# Side-chain recognition between a minibinder and an archaeal peroxiredoxin

The target is a thioredoxin-dependent peroxiredoxin from Archaea: MVLLKIGDKAPEFKLKDKEGKVHSLSKSKYKVVYFYPKDNTPGCTIEAKEFTSDLKEFEKLNIQVIGISGGDEKTKTKFCDKHNLKILLLSDIDFSVSKKYGVYGKRKFMGIEYLGISRITYVLDKSNKVIQVYDKVNPKNHSKEVLYFIQTL

The starting design is a 90-residue helical minibinder: QEEEEEEEEEKMERFFRNFIKNLDELAKKYGLKTKSDFYILFIDQVDEIFPNPSERIKRLFRRLLRELDKYLDKKGIKGKGSYKEYYEHF

In silico complex, binder last:
């Protein structure tokens, strides 16, 4: 599993939201593409809620925010409705996009190996070049961390 | 089957023992300060490792969550939240 590096061109994708609508990287000045392990876990819920609460600030700065995980449309609908999530969450059911971004694979935690998506966030410029990588994400305060970084640009 | 369930229980107990053994390192790495922070990390990892838990695993999870609370008390870690909030997580 090899992460994208600063300067890399981020892979294109077409992924469905909870309603089955297809989305891709936008023409926004910046894009925040965050990968999270699993819908409805406490940590992933905190992360998504904080991005939701900061969404207006991201939009003012012309930043697209996208969350990606393996859960299907039905799972995403339940997740979004339960927690009133307003950000765009996309379904990577076969993990093909997560693999291209280098965030899906064998994980190890406390001596246990398993397959999954790592909690990784990429910040992309208008041309979809990677300008920042967060590879040690704590879900708490992460939305603010990303927002403040972009404000320094 | 019984052998598969025993292997899953051993996996969960090994995960828990390692988690407890490394509380200080986990706190530093993830910025954990309150009991709630530790519960969230523990539960997230259980969810990822055991996506379709058996009833035996659910019962073990609840017991280990209580034990985690006791270990956090011994470490002097206090704060908001109760492990009971997560008792029915599965």
């Amino acid at each position: 599993m090899v992460l994208l590096k600063i300067g890399d061109k981020a892979p294109e994708f077409k992924l469905k939201d909870k309603e089955g609508k297809v989305h891709s990287l936008s023409k926004s000045k910046y894009k925040v593409v965050y990968f999270y392990p699993k819908d409805n876990t406490p940590g992933c819920t905190i992360e998504a809620k904080e991005f939701t609460s900061d969404l207006k600030e991201f939009e003012k700065l012309n930043i697209q925010v996208i969350g990606i995980s393996g859960g299907d449309e039905k799972t995403k609908t339940k997740f979004c409705d339960k927690h009133n999530l307003k950000i765009l969450l996309l379904s990577d059911i076969d993990f093909s996009v997560s693999k291209k971004y280098g965030v899906y694979g064998k994980r190890k935690f406390m001596g246990i190996e398993y397959l999954g998506i790592s909690r990784i966030t990429y910040v992309l410029d208008k041309s979809n070049k990677v300008i920042q990588v967060y590879d040690k994400v704590n879900p708490k305060n992460h939305s603010k961390e990303v927002l403040y970084f972009i404000q320094t640009l | 089957q019984e052998e598969e369930e025993e292997e899953e229980e051993e996996k969960m107990e090994r995960f828990f023992r390692n988690f407890i053994k490394n509380l200080d390192e986990l706190a530093k790495k993830y910025g954990l300060k309150t009991k709630s922070d530790f519960y969230i990390l523990f539960i997230d990892q259980v969810d990822e490792i055991f996506p379709n838990p058996s009833e035996r695993i659910k019962r073990l999870f609840r017991r280990l969550l209580r034990e985690l609370d006791k270990y956090l008390d011994k470490k002097g870690i206090k704060g908001k939240g109760s492990y009971k909030e997560y008792y029915e997580h599965f």

The site combines nonpolar and basic surfaces. Target F109, M110, I112 and Y114 form a hydrophobic patch that meets binder helices 1 and 2. Helix 2 also lies along the target stretch from P37 to I46, and its acidic side chains face target R107, R119 and K140.

All structures and binding effects described here are computed rather than measured. Each round modifies the parent, the best design up to that point.

## Round 1: N22M and D44N

With N22M and D44N, the design is predicted to bind far more weakly and is set aside. In the parent, binder N22 rests against target M110, while binder D44 forms a salt bridge with target R119 and hydrogen bonds to target T41 and the G43 backbone. The variant cannot be placed reliably. Neutralizing D44 is a plausible cause, although N22M may contribute.

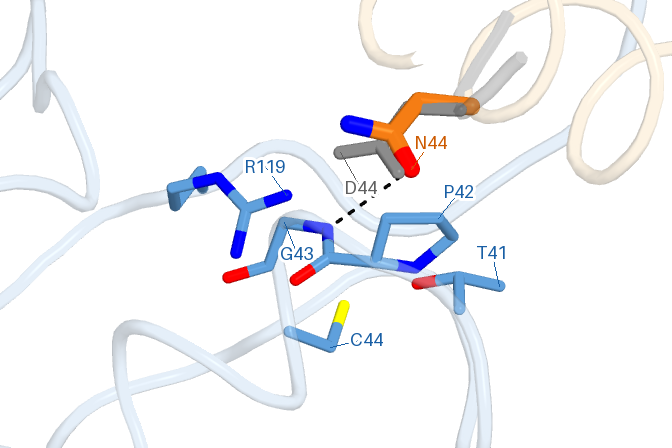
D44N beside target T41, G43 and R119, with the old side chain gray, the new one orange and target residues blue. Each close-up shows one of several predicted models, with close polar atoms joined by dashes; the text goes by what most predictions agree on, which may be fewer bonds.

## Round 2: Q45E

Q45E is predicted to tighten binding and is carried forward. On helix 2, binder Q45 lies against target F109 and hydrogen bonds to target Y114. Glutamate, nearly identical in shape, keeps these contacts and adds a salt bridge to target R107, the likely source of the gain. Elsewhere, binder D47 gains a salt bridge to target K38, and binder E48 loses its hydrogen bond to Y114.

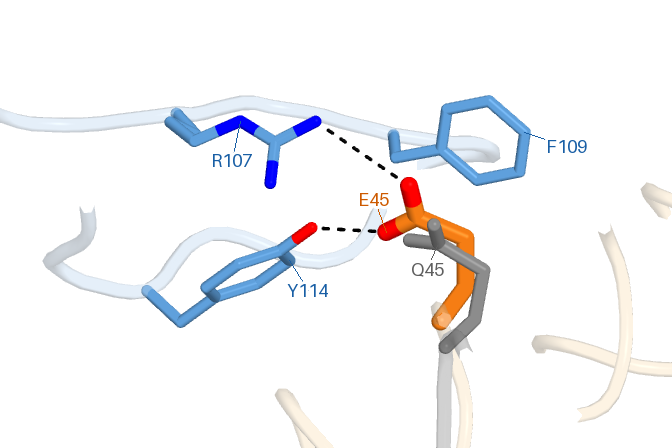
Q45E with target R107, F109 and Y114.

## Round 3: F19Y and I40V

Predicted binding is essentially unchanged by F19Y and I40V, so the parent stays. Tyrosine at binder position 19 retains contact with target F109 but not M110. The shorter valine at 40 still touches target P42 and I46 but no longer K140. The remaining nonpolar contacts apparently suffice.

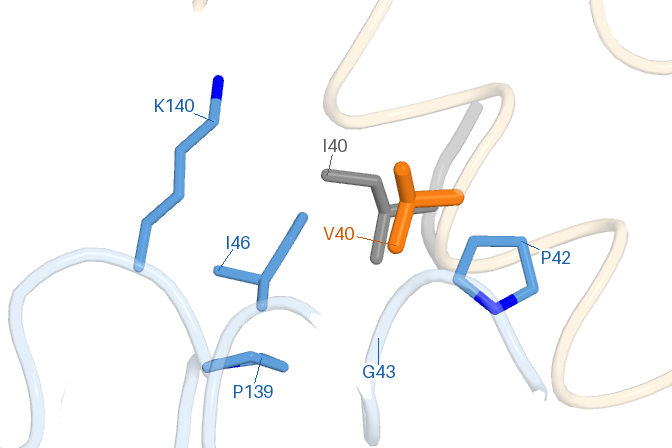
I40V near target P42, I46 and K140.

## Round 4: D37Y and E45Q

The combination of D37Y and E45Q is predicted to bind far more weakly and is dropped. Binder Y37 leans on target K140 where aspartate forms a salt bridge, and binder Q45 gives up the charge pairing with target R107. Reversing round 2 probably explains part of the loss, and removing the charge at 37 may add to it.

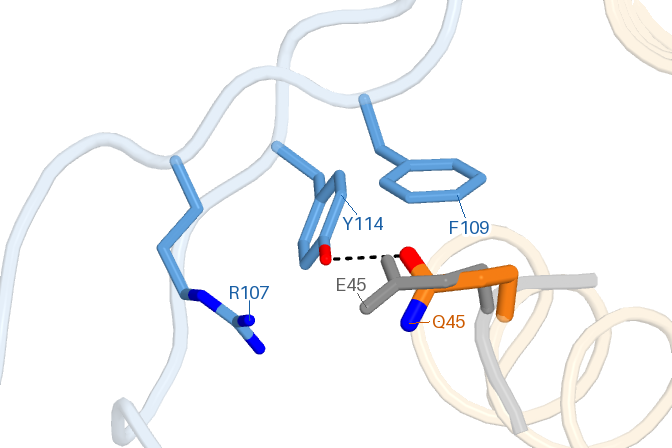
E45Q with target R107, F109 and Y114.

## Round 5: L32N and D44N

Much weaker binding is predicted for L32N with D44N, and neither is kept. Binder L32, in a loop, only grazes target N138, whereas binder D44 is closely engaged with target T41, G43 and R119. Again no dependable complex emerges. Suspicion falls on D44N, shared with round 1, though it is never tested alone.

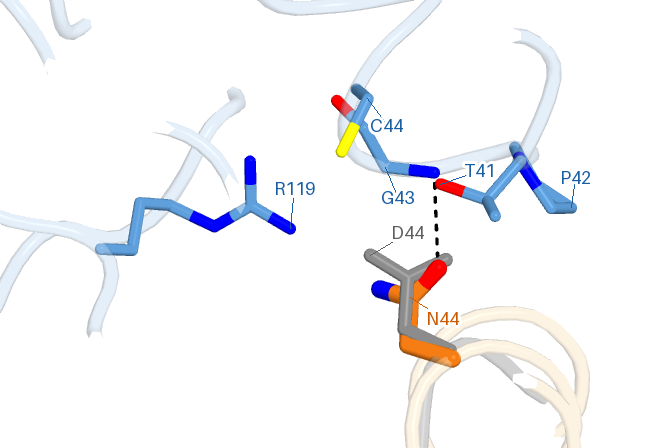
D44N beside target T41, P42, G43, C44 and R119.

## Round 6: F15L and E88I

Carrying F15L and E88I, the variant is predicted to bind far more weakly and is discarded. Binder F15, on helix 1, covers target F109, M110 and I112, while binder E88, on helix 4, has no lasting target contact. The variant's placement is too uncertain to distinguish poorer packing at 15 from an indirect effect at 88.

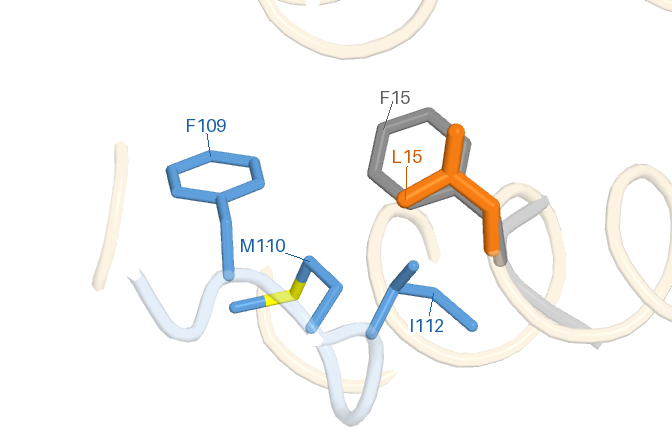
F15L laid onto the parent's pose, near target F109, M110 and I112.

## Round 7: F15I and K80D

F15I and K80D give a design predicted to bind more tightly, which becomes the parent. Isoleucine at 15 maintains the contacts with target F109, M110 and I112, so an aromatic ring appears unnecessary. In a binder loop, D80 forms a salt bridge with target K140, where lysine has no steady partner. Either substitution, or both, could supply the gain.

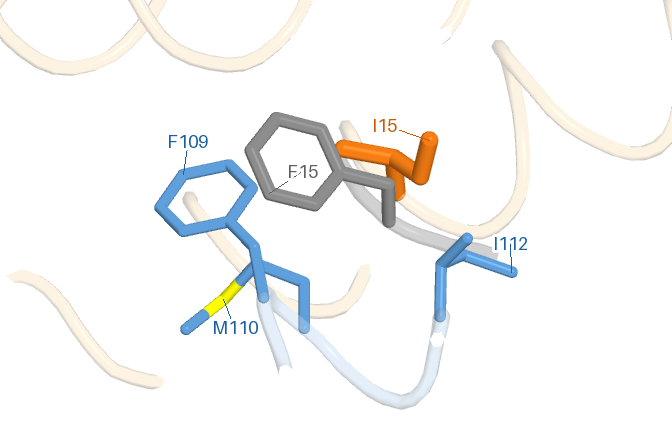
F15I against target F109, M110 and I112.

## Round 8: L26V and H89Y

Predicted binding tightens with L26V and H89Y, and both are retained. Valine at 26 preserves helix 1's contact with target M110. Near the binder's C-terminus, H89 merely brushes target N40, T41 and P42, whereas tyrosine settles against P42. Aromatic rings often pair well with proline, but this effect is not isolated. Binder F42 also gains contact with target F109.

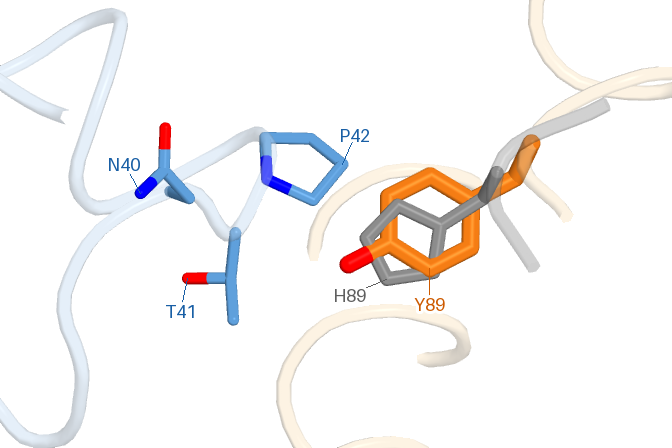
H89Y beside target N40, T41 and P42.

## Round 9: F61L

F61L makes little difference to predicted binding and is not adopted. Neither side chain at this helix 3 position consistently reaches the target. Binder S36, I40 and D80 lose their contacts with target K140, which suggests that these are individually modest contributors.

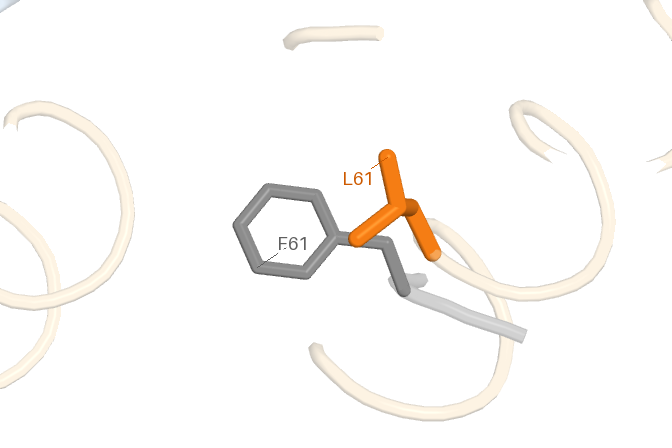
F61L, with no target residue close enough to draw.

## Round 10: E48R

The E48R variant is predicted to bind far more weakly, leaving the parent in place. Binder E48, on helix 2, lies against target P37 and Y114 and pairs with target R107. Arginine keeps the packing and adds hydrogen bonds to target Y114 and the I117 backbone, but brings a positive charge next to R107. Repulsion seems to outweigh the new bonds.

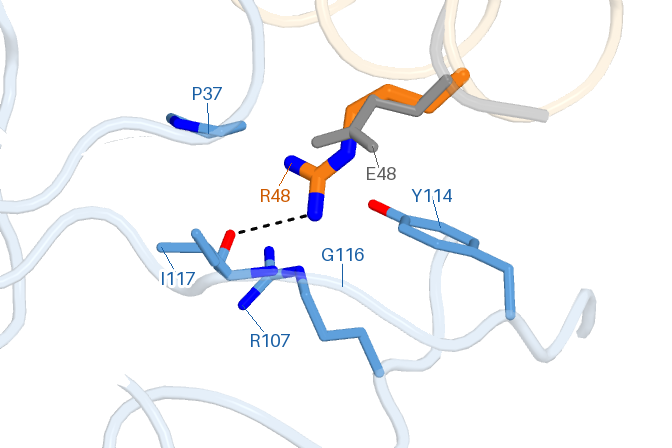
E48R among target P37, R107, Y114 and I117.

## Round 11: D47M and E48Q

Together, D47M and E48Q leave predicted binding about level, and the parent stands. Binder M47 still touches target T41 but loses the salt bridge and backbone hydrogen bond to target K38. Binder Q48 contacts target P37, K38 and Y114 without pairing with R107. The penalty in round 10 therefore probably reflects arginine's charge or bulk more than the missing salt bridge.

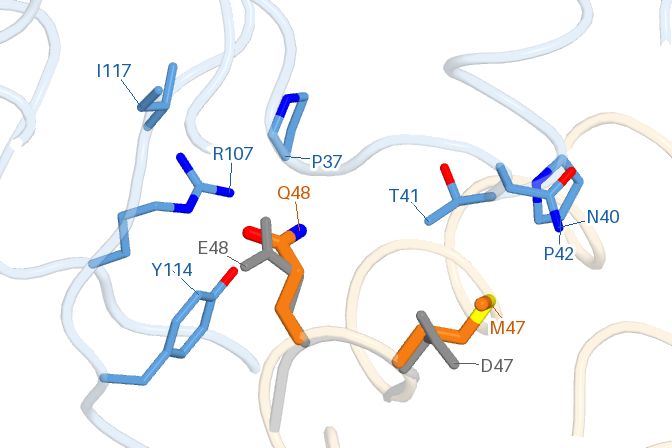
D47M and E48Q near target P37, T41, R107 and Y114.

## Round 12: R14K

No appreciable change in binding is predicted for R14K, which is not kept. Arginine at this helix 1 position skims target I112, and lysine similarly skims target M110, G111 and I112. A substitution that conserves charge at the rim presumably disturbs little.

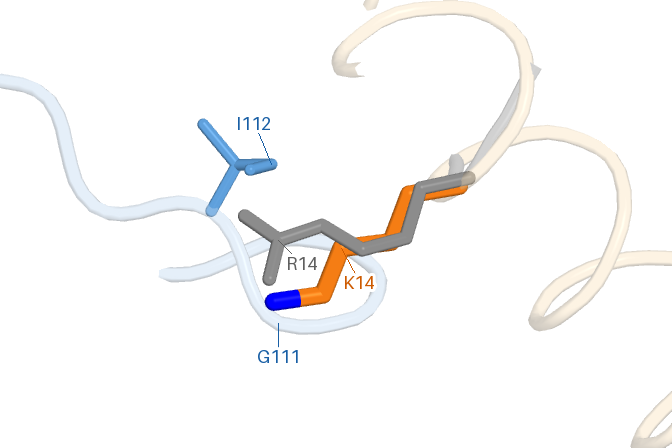
R14K near target G111 and I112.

## Round 13: D47M

Alone, D47M is predicted to bind about as tightly as the parent, which is retained. Methionine again keeps the contact with target T41 and forfeits the polar links to target K38. Those links appear dispensable, perhaps because water competes for them or because new packing, such as binder Y89 against target N40, compensates.

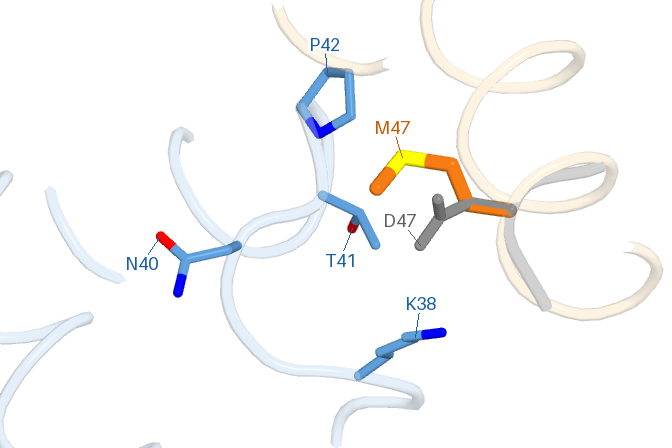
D47M beside target K38, N40, T41 and P42.

## Round 14: F19E and E45D

F19E with E45D weakens predicted binding greatly, and the pair is rejected. Binder F19 nestles against target F109 and M110, while glutamate scarcely reaches F109 and places a charge by a nonpolar surface. Aspartate at 45 is a methylene shorter than glutamate and loses the bonds to target R107 and Y114. Both changes could be costly.

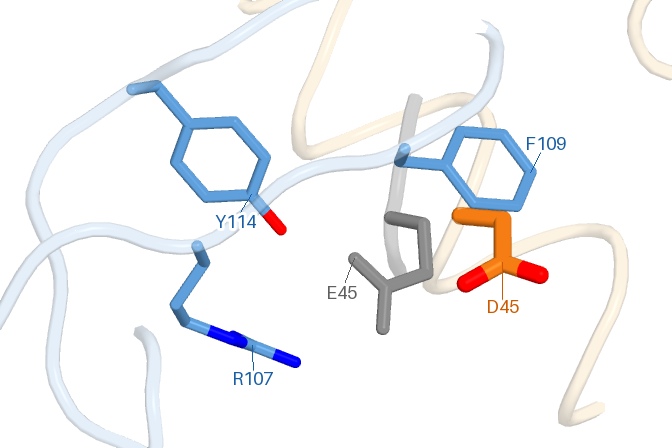
E45D with target R107, F109 and Y114.

## Round 15: L41N

With L41N, the binder is predicted to bind more weakly, so leucine stays. Binder L41, on helix 2, presses against target F109, which the polar asparagine hardly touches. Reduced hydrophobic cover for that ring is the likely explanation.

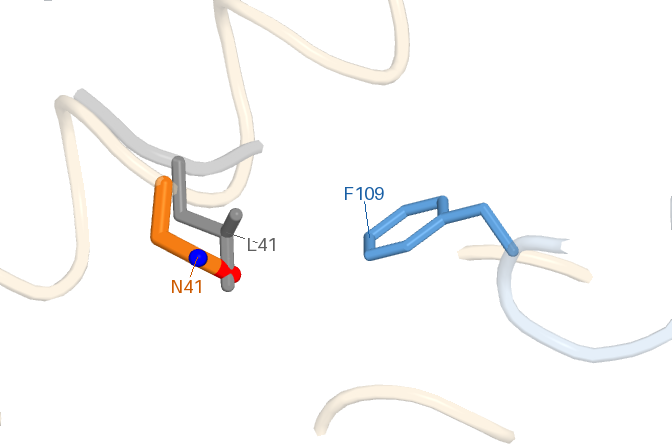
L41N beside target F109.

## Round 16: R14K and E55R

Predicted binding holds steady with R14K and E55R, and neither is carried forward. Binder K14 remains marginal, near target G111 and I112. Position 55, on helix 3, has no persistent target contact with either charge, consistent with the lack of effect.

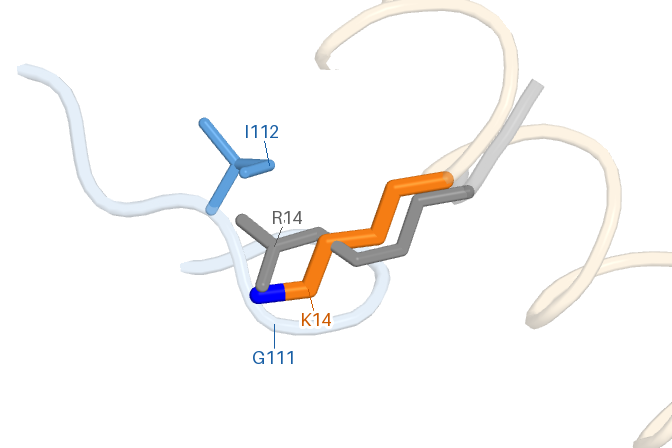
R14K near target G111 and I112.

## Round 17: E45I

Far weaker binding is predicted for E45I, and the parent is kept. Isoleucine still contacts target F109 but cannot bond to target R107 or Y114. Binder I15, F42 and I49 also lose touch with F109. Hydrophobic contact alone seems a poor replacement for glutamate's polar tip.

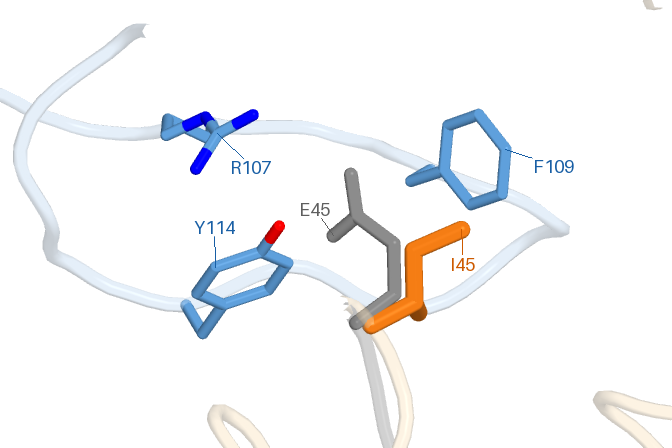
E45I with target R107, F109 and Y114.

## The final design: F15I, L26V, Q45E, K80D and H89Y

The best design is the parent established in round 8: QEEEEEEEEEKMERIFRNFIKNLDEVAKKYGLKTKSDFYILFIDEVDEIFPNPSERIKRLFRRLLRELDKYLDKKGIKGDGSYKEYYEYF

It is predicted to bind far more tightly than the starting design, and its interface is modelled with confidence.

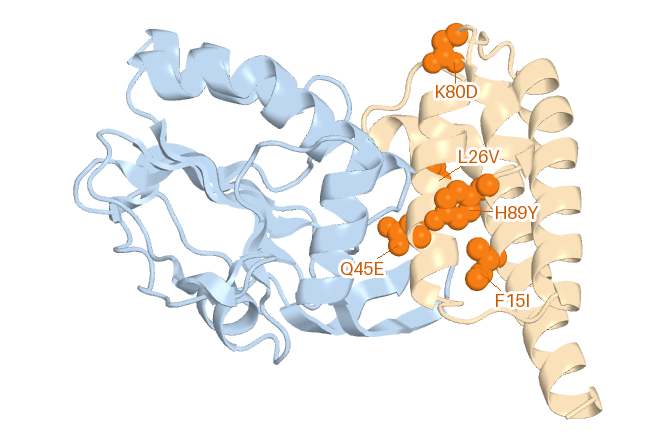
The final complex, with the target pale blue, the binder pale orange and the substituted side chains as orange spheres.

## What this target wants from a binder

The predictions favor an acidic helix 2 flanked by hydrophobic packing. The clearest preference is glutamate at binder position 45, long enough to reach target R107 and Y114. Paired substitutions also support aspartate at 44, facing target T41, G43 and R119, and more tentatively at 37, facing target K140.

Around target F109, M110 and I112, the favored binder side chains are nonpolar: isoleucine at 15, an aromatic ring at 19 and leucine at 41. Binder V26, D80 and Y89, like I15, accompany predicted gains without being individually tested. Binder positions 14, 47, 55 and 61 tolerate the substitutions tried, and 48 accepts glutamine alongside D47M.

The predictions argue against arginine at 48, isoleucine at 45 and asparagine at 41. With less certainty, they also discourage neutralizing 44, shortening 45, placing a charge at 19 or combining F15L with E88I.